# A nanobody against the N-terminal strand of a RusA endonuclease

A tyrosine just past the N-terminal strand of the target marked the site studied here, together with an arginine in that strand and charged residues on the neighbouring helices. The target was a bacterial crossover junction endodeoxyribonuclease of the RusA family, and the binder was a nanobody. Structures and outcomes alike were computed, so predictions rather than assays decided every comparison.

Target sequence: MTRIYTKPKTFGGSTKEGSPYWTFKKDIKEAFKNHKKLNSEFGIKIKLFLDKSRVGKNRNDLDNFLKPIIDALNEISVIEEHKMKSIKIERILVDNTKNEGVDVTFL

Starting nanobody: QVQLVESGGGSVQAGGSLRLSCAASGSIDSFNVLAWFRQAPGKGREGVAVIFGDEKYYDAVKGRFTISQDNAKNTLYLQMNSLKPEDTAMYYCAAGKAGKYIEEDNIYNEMQYWGQGTQVTVSS

In silico complex, binder last:
Amino acid sequence: MTRIYTKPKTFGGSTKEGSPYWTFKKDIKEAFKNHKKLNSEFGIKIKLFLDKSRVGKNRNDLDNFLKPIIDALNEISVIEEHKMKSIKIERILVDNTKNEGVDVTFL
Amino acid sequence: QVQLVESGGGSVQAGGSLRLSCAASGSIDSFNVLAWFRQAPGKGREGVAVIFGDEKYYDAVKGRFTISQDNAKNTLYLQMNSLKPEDTAMYYCAAGKAGKYIEEDNIYNEMQYWGQGTQVTVSS
Repeated sequence: MTRIYTKPKTFGGSTKEGSPYWTFKKDIKEAFKNHKKLNSEFGIKIKLFLDKSRVGKNRNDLDNFLKPIIDALNEISVIEEHKMKSIKIERILVDNTKNEGVDVTFL
Repeated sequence: QVQLVESGGGSVQAGGSLRLSCAASGSIDSFNVLAWFRQAPGKGREGVAVIFGDEKYYDAVKGRFTISQDNAKNTLYLQMNSLKPEDTAMYYCAAGKAGKYIEEDNIYNEMQYWGQGTQVTVSS
């Protein structure tokens, strides 16, 4: 299990270098840059820690966080997306923004 | 520089309870990893419970121990219930600032400050 402390971001209109979305993906890549390549089918478990103020109707929907995480891991060749057998993603509400982040576990 | 001081250790019969406290000289809210470790005689130091966003318990203590923090009192706690002789150890409070990420296997190496320890002895 790896915890990334960067506040999770969905695509919000910019993927440009330095944007919040780009920075979230970059920090995932940095956390896994020396990680062993998964050579066979794998599952992934994601815990998504969001401040309760960020969640609402049509706002930061859980599935929107999958793309930046999976793309980041695929871009550095830690995973091959077509070999992904299962996904589990859970949202955990936190009451302090310093506790935001994402846990990534391969199954 | 932060100093950590444990208290609340002692001797107790199996099945009993103890509450450990860890007073910090600086703000514990400034750390993103807070932990209790323990070391039994002749063994390495092992993890007990960690706060690193949410609470994590190592398998030996799941369901029996509770880690918590009180930022106003600048104190970390370990509530230990249903104590067993196997829980006999020196218990250490620890705190650290991990960078942008932490691996579960590397929590020990991210600790920057350690307390002196408090002895817990559980009699059968």

Numbering was sequential along each chain and followed no antibody scheme. In the starting model, CDR3 ran alongside the target's strand, with binder residues 100, 102 and 104 making backbone hydrogen bonds to target Tyr5, Arg3 and Met1, respectively. Binder Asn32 in CDR1 also lay against Tyr5, while CDR2 approached Arg3. Each design was made from, and compared with, the best design so far.

## CDR3 and CDR2 along the target's strand

The first design, Lys100→Phe/Tyr101→Val/Glu104→Lys, ranked far worse than the start. Binder Lys100 had formed a salt bridge with target Asp27, Tyr101 had rested on target Ile4 and Ala31, and Glu104 had lain against target Met1. The variant could not be placed reliably. Losing the salt bridge or the aromatic ring might have been responsible, but the mutations could not be separated.

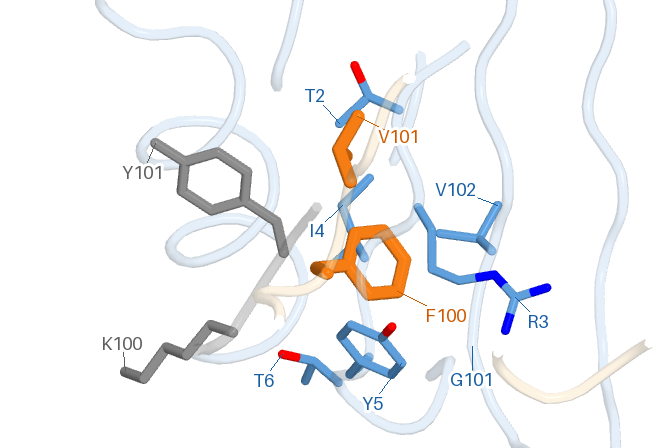
Lys100→Phe and Tyr101→Val, laid onto the earlier design's pose beside target Thr2 to Thr6, with old side chains gray, new ones orange and target residues blue. These views use one predicted model apiece and draw its polar contacts as dashes; the text follows the consensus of the predictions, so the two can differ.

With Phe52→Ile in CDR2, the design came out far ahead in the prediction and became the best so far. The phenylalanine had contacted target Met1 and made a backbone hydrogen bond to Arg3. Isoleucine instead packed against Arg3 and bonded through its backbone to Tyr5, while binder Lys56 gained contact with Met1 and a salt bridge to target Asp103. The smaller, branched side chain probably let CDR2 settle more closely on the strand.

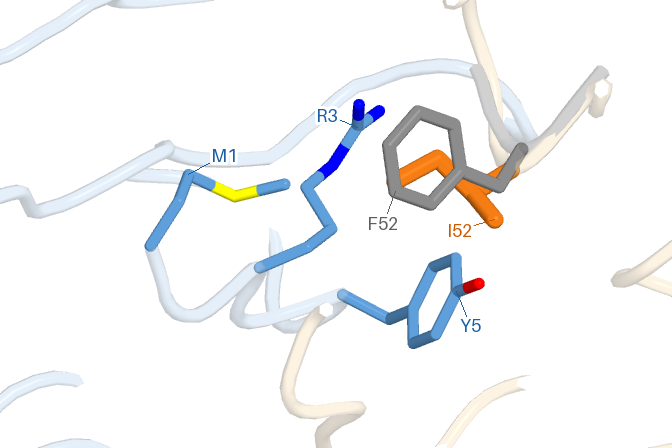
Phe52→Ile with target Met1, Arg3 and Tyr5.

Ile102→Ser scored far below the best design so far. Binder Ile102 had paired with the backbone of target Arg3 and pressed its side chain against Arg3 and Tyr5, whereas serine yielded no dependable pose. Since serine can make the same backbone bond, the likely loss was nonpolar packing against the arginine's aliphatic stem and the tyrosine ring.

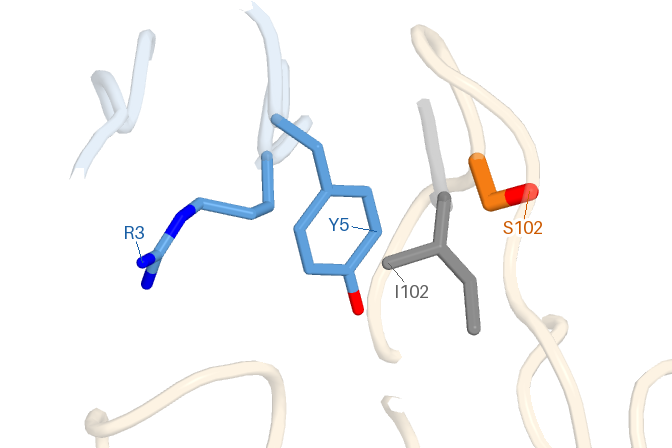
Ile102→Ser, laid onto the earlier design's pose, with target Arg3 and Tyr5.

## The base of CDR3 and the acidic contacts

The calculation strongly disfavored Gly99→Val. Binder Gly99 had only grazed target Tyr5, yet with valine the complex had no convincing arrangement. Glycine allows backbone angles that other residues resist, so it may have shaped CDR3 for pairing with the strand.

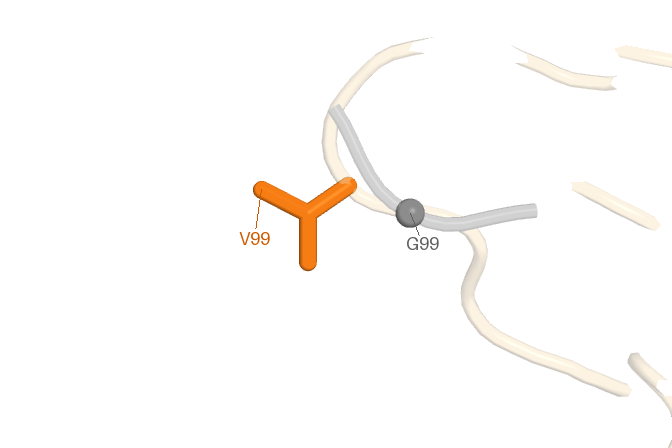
Gly99→Val, with no target residue near enough to be drawn.

Asp29→Asn/Asp54→Glu/Glu104→Tyr ranked far worse. Binder Asp29 had formed a salt bridge with target Lys98, Asp54 had bridged to target Arg3 while touching Phe49, and Glu104 had paired with target Met1. The mutations neutralized the first acid, lengthened the second and replaced the third with a ring. No reliable pose remained to show which mattered.

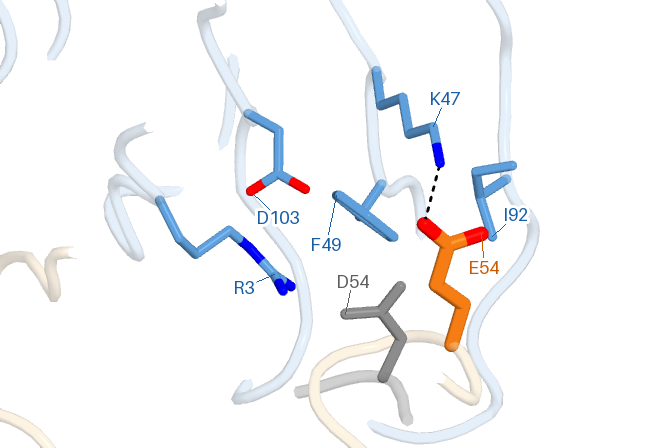
Asp54→Glu among target Arg3, Lys47, Phe49, Ile92 and Asp103.

Gly99→Arg came out far behind in the prediction. Unlike the glycine, the arginine did not even brush the target consistently, and CDR2 shifted. Binder Ile52 exchanged its hydrogen bond to target Tyr5 for packing, Glu55 displaced Asp54 at target Phe49, and Tyr57 reached target Met1. The cost of both a branched nonpolar residue and a long charged one suggested that position 99 needed glycine's small size or flexibility.

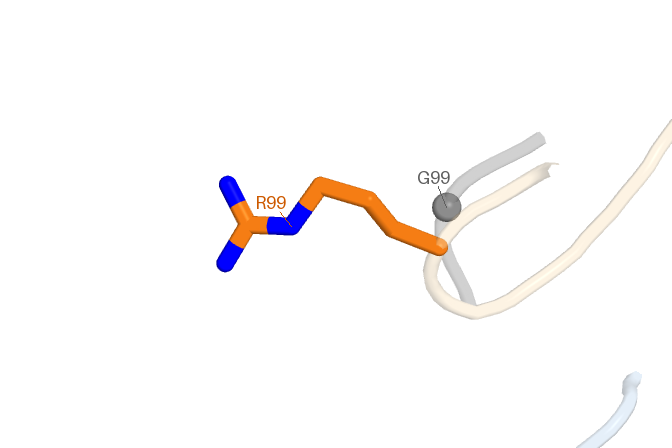
Gly99→Arg, with no target residue within drawing range.

## The target's N terminus and the middle of CDR2

Ile102→Val/Glu104→Tyr/Asp105→Glu scored above the best design so far, and all three mutations were carried forward. Binder Val102 preserved the contacts with target Arg3 and Tyr5, and Tyr104 preserved those with Met1. Where Asp105 had made no lasting contact, the longer Glu105 hydrogen-bonded to the backbone of Met1. That bond was a plausible source of the gain, although no variant isolated it. Tyr104, earlier part of a much poorer combination, was evidently tolerated here.

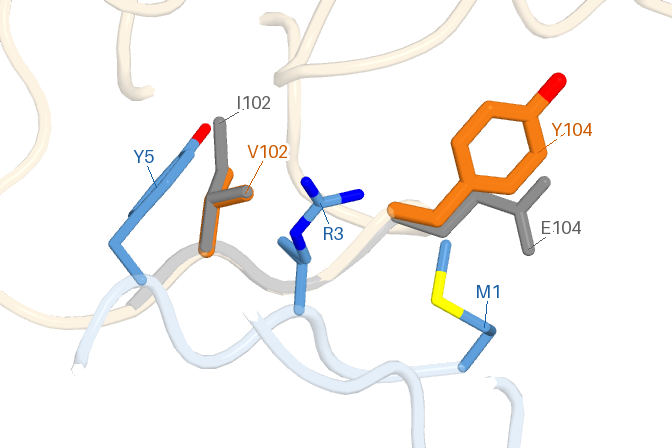
Ile102→Val and Glu104→Tyr with target Met1, Arg3 and Tyr5.

Gly53→Phe ranked far worse. Binder Gly53 had sat in light contact with target Arg3 and Asn99, and the variant had no trustworthy pose. A ring probably crowded this space or distorted CDR2 between the contacts at positions 52 and 54.

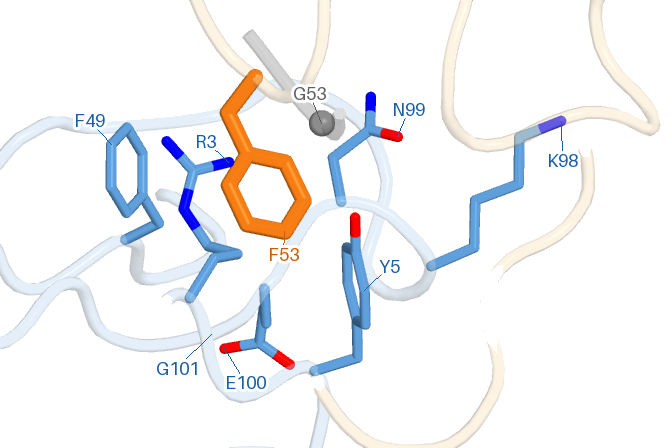
Gly53→Phe near target Arg3, Tyr5, Phe49, Lys98 and Asn99.

Gly53→Tyr/Gly99→Ile/Val102→His was heavily disfavored by the calculation. It replaced both glycines with bulky residues and put a polar ring where binder Val102 had packed against target Arg3 and Tyr5. The complex could not be modelled with confidence. This agreed with the single mutations at all three positions without showing which contributed most.

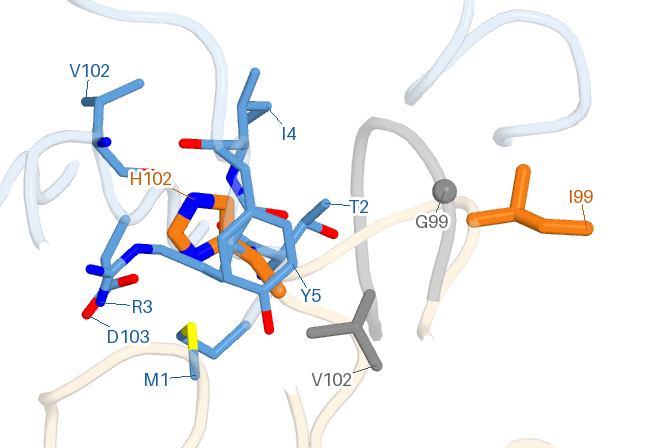
Val102→His and Gly99→Ile, laid onto the earlier design's pose, beside target Met1 to Tyr5.

## The helices flanking the strand

Asp29→Glu in CDR1 ranked about level with the best design so far and was not kept. The aspartate had held target Lys98 through a salt bridge and a backbone hydrogen bond, whereas the glutamate only skimmed it. These contacts therefore seemed to add little to the predicted binding.

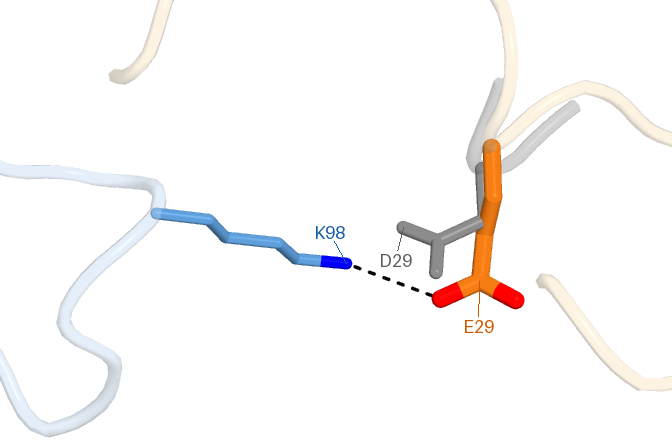
Asp29→Glu with target Lys98.

For Ile52→Phe/Tyr101→Ala/Tyr104→Arg, the prediction fell far below the best design so far. Binder Tyr101 had spanned target Thr2 and Ile4 on the strand and Glu30 and Ala31 on the helix, a surface too broad for alanine to cover. The design also restored the less favored Phe52 and placed a positive charge by the target's N terminus. No credible pose emerged, and any of these changes could have contributed.

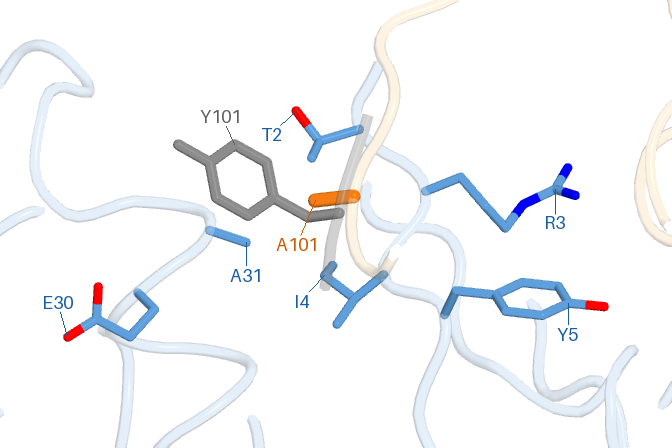
Tyr101→Ala with target Thr2 to Tyr5, Glu30 and Ala31.

Glu103→Ile ranked better and was carried forward. Binder Glu103 had made only glancing contact with target Met1 and Thr2, and isoleucine extended this, just as lightly, to Ala31. A nonpolar side chain may have suited that surface better than a carboxylate, but such faint contacts did not fully explain the gain.

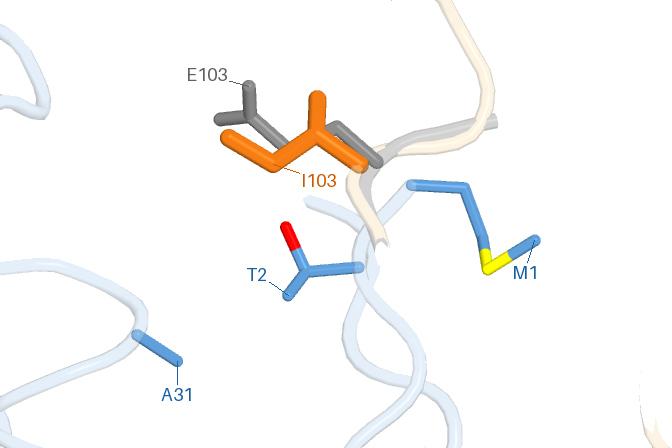
Glu103→Ile with target Met1, Thr2 and Ala31.

## CDR1 and CDR2 around target Arg3 and Lys98

Phe31→Gln/Ile52→Tyr/Gly99→Val scored far below the best design so far. Binder Phe31 had been marginally in contact with target Lys98, Ile52 had engaged Arg3 and Tyr5, and Gly99 had grazed Tyr5. The variant's position on the target was uncertain. Val99 had been very costly alone and Tyr52 reintroduced a ring, so little could be learned about Gln31.

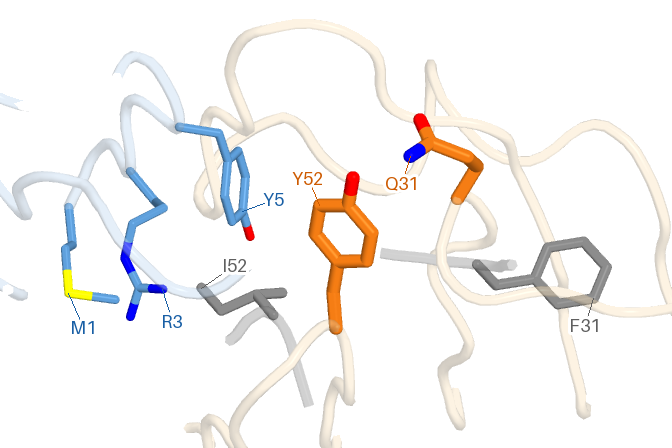
Ile52→Tyr and Phe31→Gln with target Met1, Arg3 and Tyr5.

Asp29→Pro/Ile52→Pro/Tyr104→Leu came out behind in the prediction. Binder Pro29 lost contact with target Lys98, and Pro52 kept the backbone bond to Tyr5 but no longer packed against Arg3. Leu104 maintained the contacts with Met1. Elsewhere, binder Asn32 lost its bond to Tyr5, and Tyr101 left target Thr2. The rigid prolines may have reshaped their loops, although neither was tested alone.

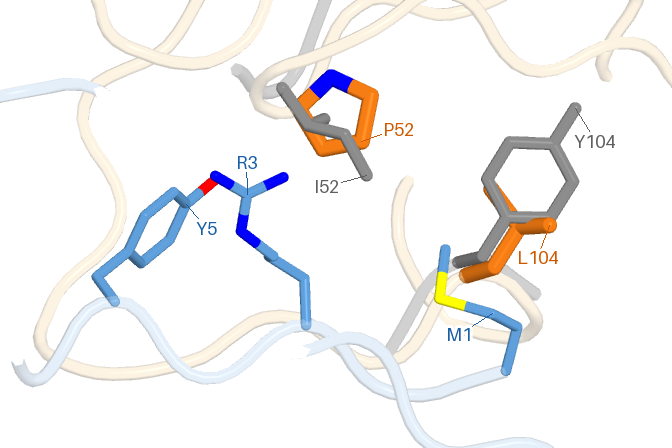
Ile52→Pro and Tyr104→Leu with target Met1, Arg3 and Tyr5.

Ile52→Asp ranked far worse. In place of isoleucine's packing, the aspartate formed a salt bridge with target Arg3 and hydrogen bonds to Arg3 and Tyr5. However, binder Asp54 gave up Arg3 for target Lys47, Lys56 moved near the like-charged Arg3, and Asn32 lost its bond to Tyr5. The new salt bridge thus appeared to replace an existing one while disturbing its surroundings.

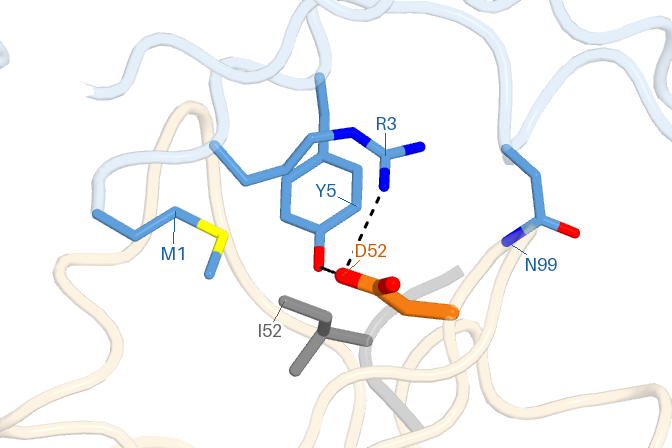
Ile52→Asp with target Met1, Arg3, Tyr5 and Asn99.

Asp29→Glu, tried again on the design carrying Ile103, scored about the same and was not adopted. This time the glutamate retained the salt bridge and backbone bond to target Lys98, and binder Ile52 gained a backbone bond to Arg3. With or without the Lys98 salt bridge, the mutation had made no appreciable difference.

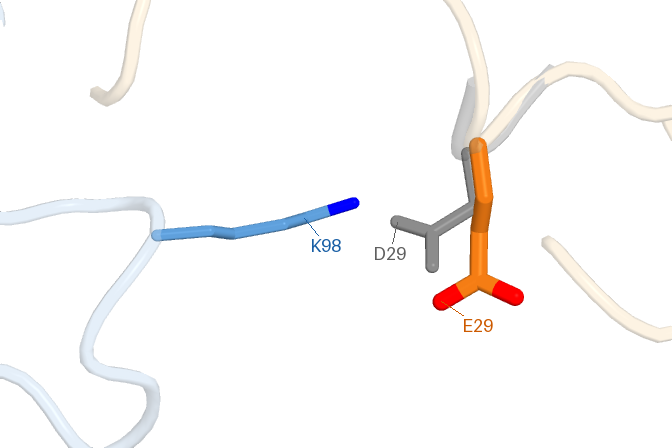
Asp29→Glu beside target Lys98.

## The interface as a whole

The best design overall carried Phe52→Ile/Ile102→Val/Glu103→Ile/Glu104→Tyr/Asp105→Glu. It ranked far better than the start, and its interface was predicted with confidence.

Final nanobody: QVQLVESGGGSVQAGGSLRLSCAASGSIDSFNVLAWFRQAPGKGREGVAVIIGDEKYYDAVKGRFTISQDNAKNTLYLQMNSLKPEDTAMYYCAAGKAGKYVIYENIYNEMQYWGQGTQVTVSS

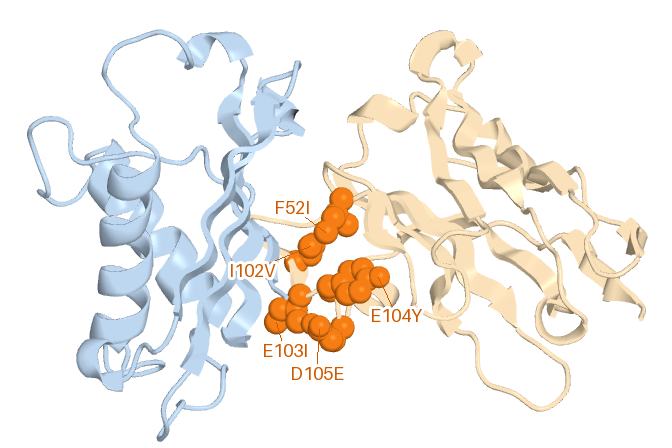
The whole final complex, with the target pale blue, the binder pale orange and side chains that differ from the start as orange spheres.

The predictions favored a binder whose CDR3 paired backbone to backbone with target Met1, Arg3 and Tyr5. Around Arg3 and Tyr5, they favored branched nonpolar side chains: isoleucine at binder position 52, and valine or isoleucine at 102. Isoleucine was also preferred to glutamate at 103. Position 104 kept its contacts with several side chains, and Glu105 could reach the Met1 backbone.

Binder Tyr101 covered the surface between strand and helix, Asn32 lay against Tyr5, and Lys100, Asp54 and Lys56 formed salt bridges with target Asp27, Arg3 and Asp103, respectively. None was mutated alone, so the case for keeping them rested mainly on their modelled contacts. Either acid served at position 29. The calculation disfavored bulky replacements for Gly53 and Gly99, phenylalanine or aspartate at 52, and a small polar residue such as serine at 102.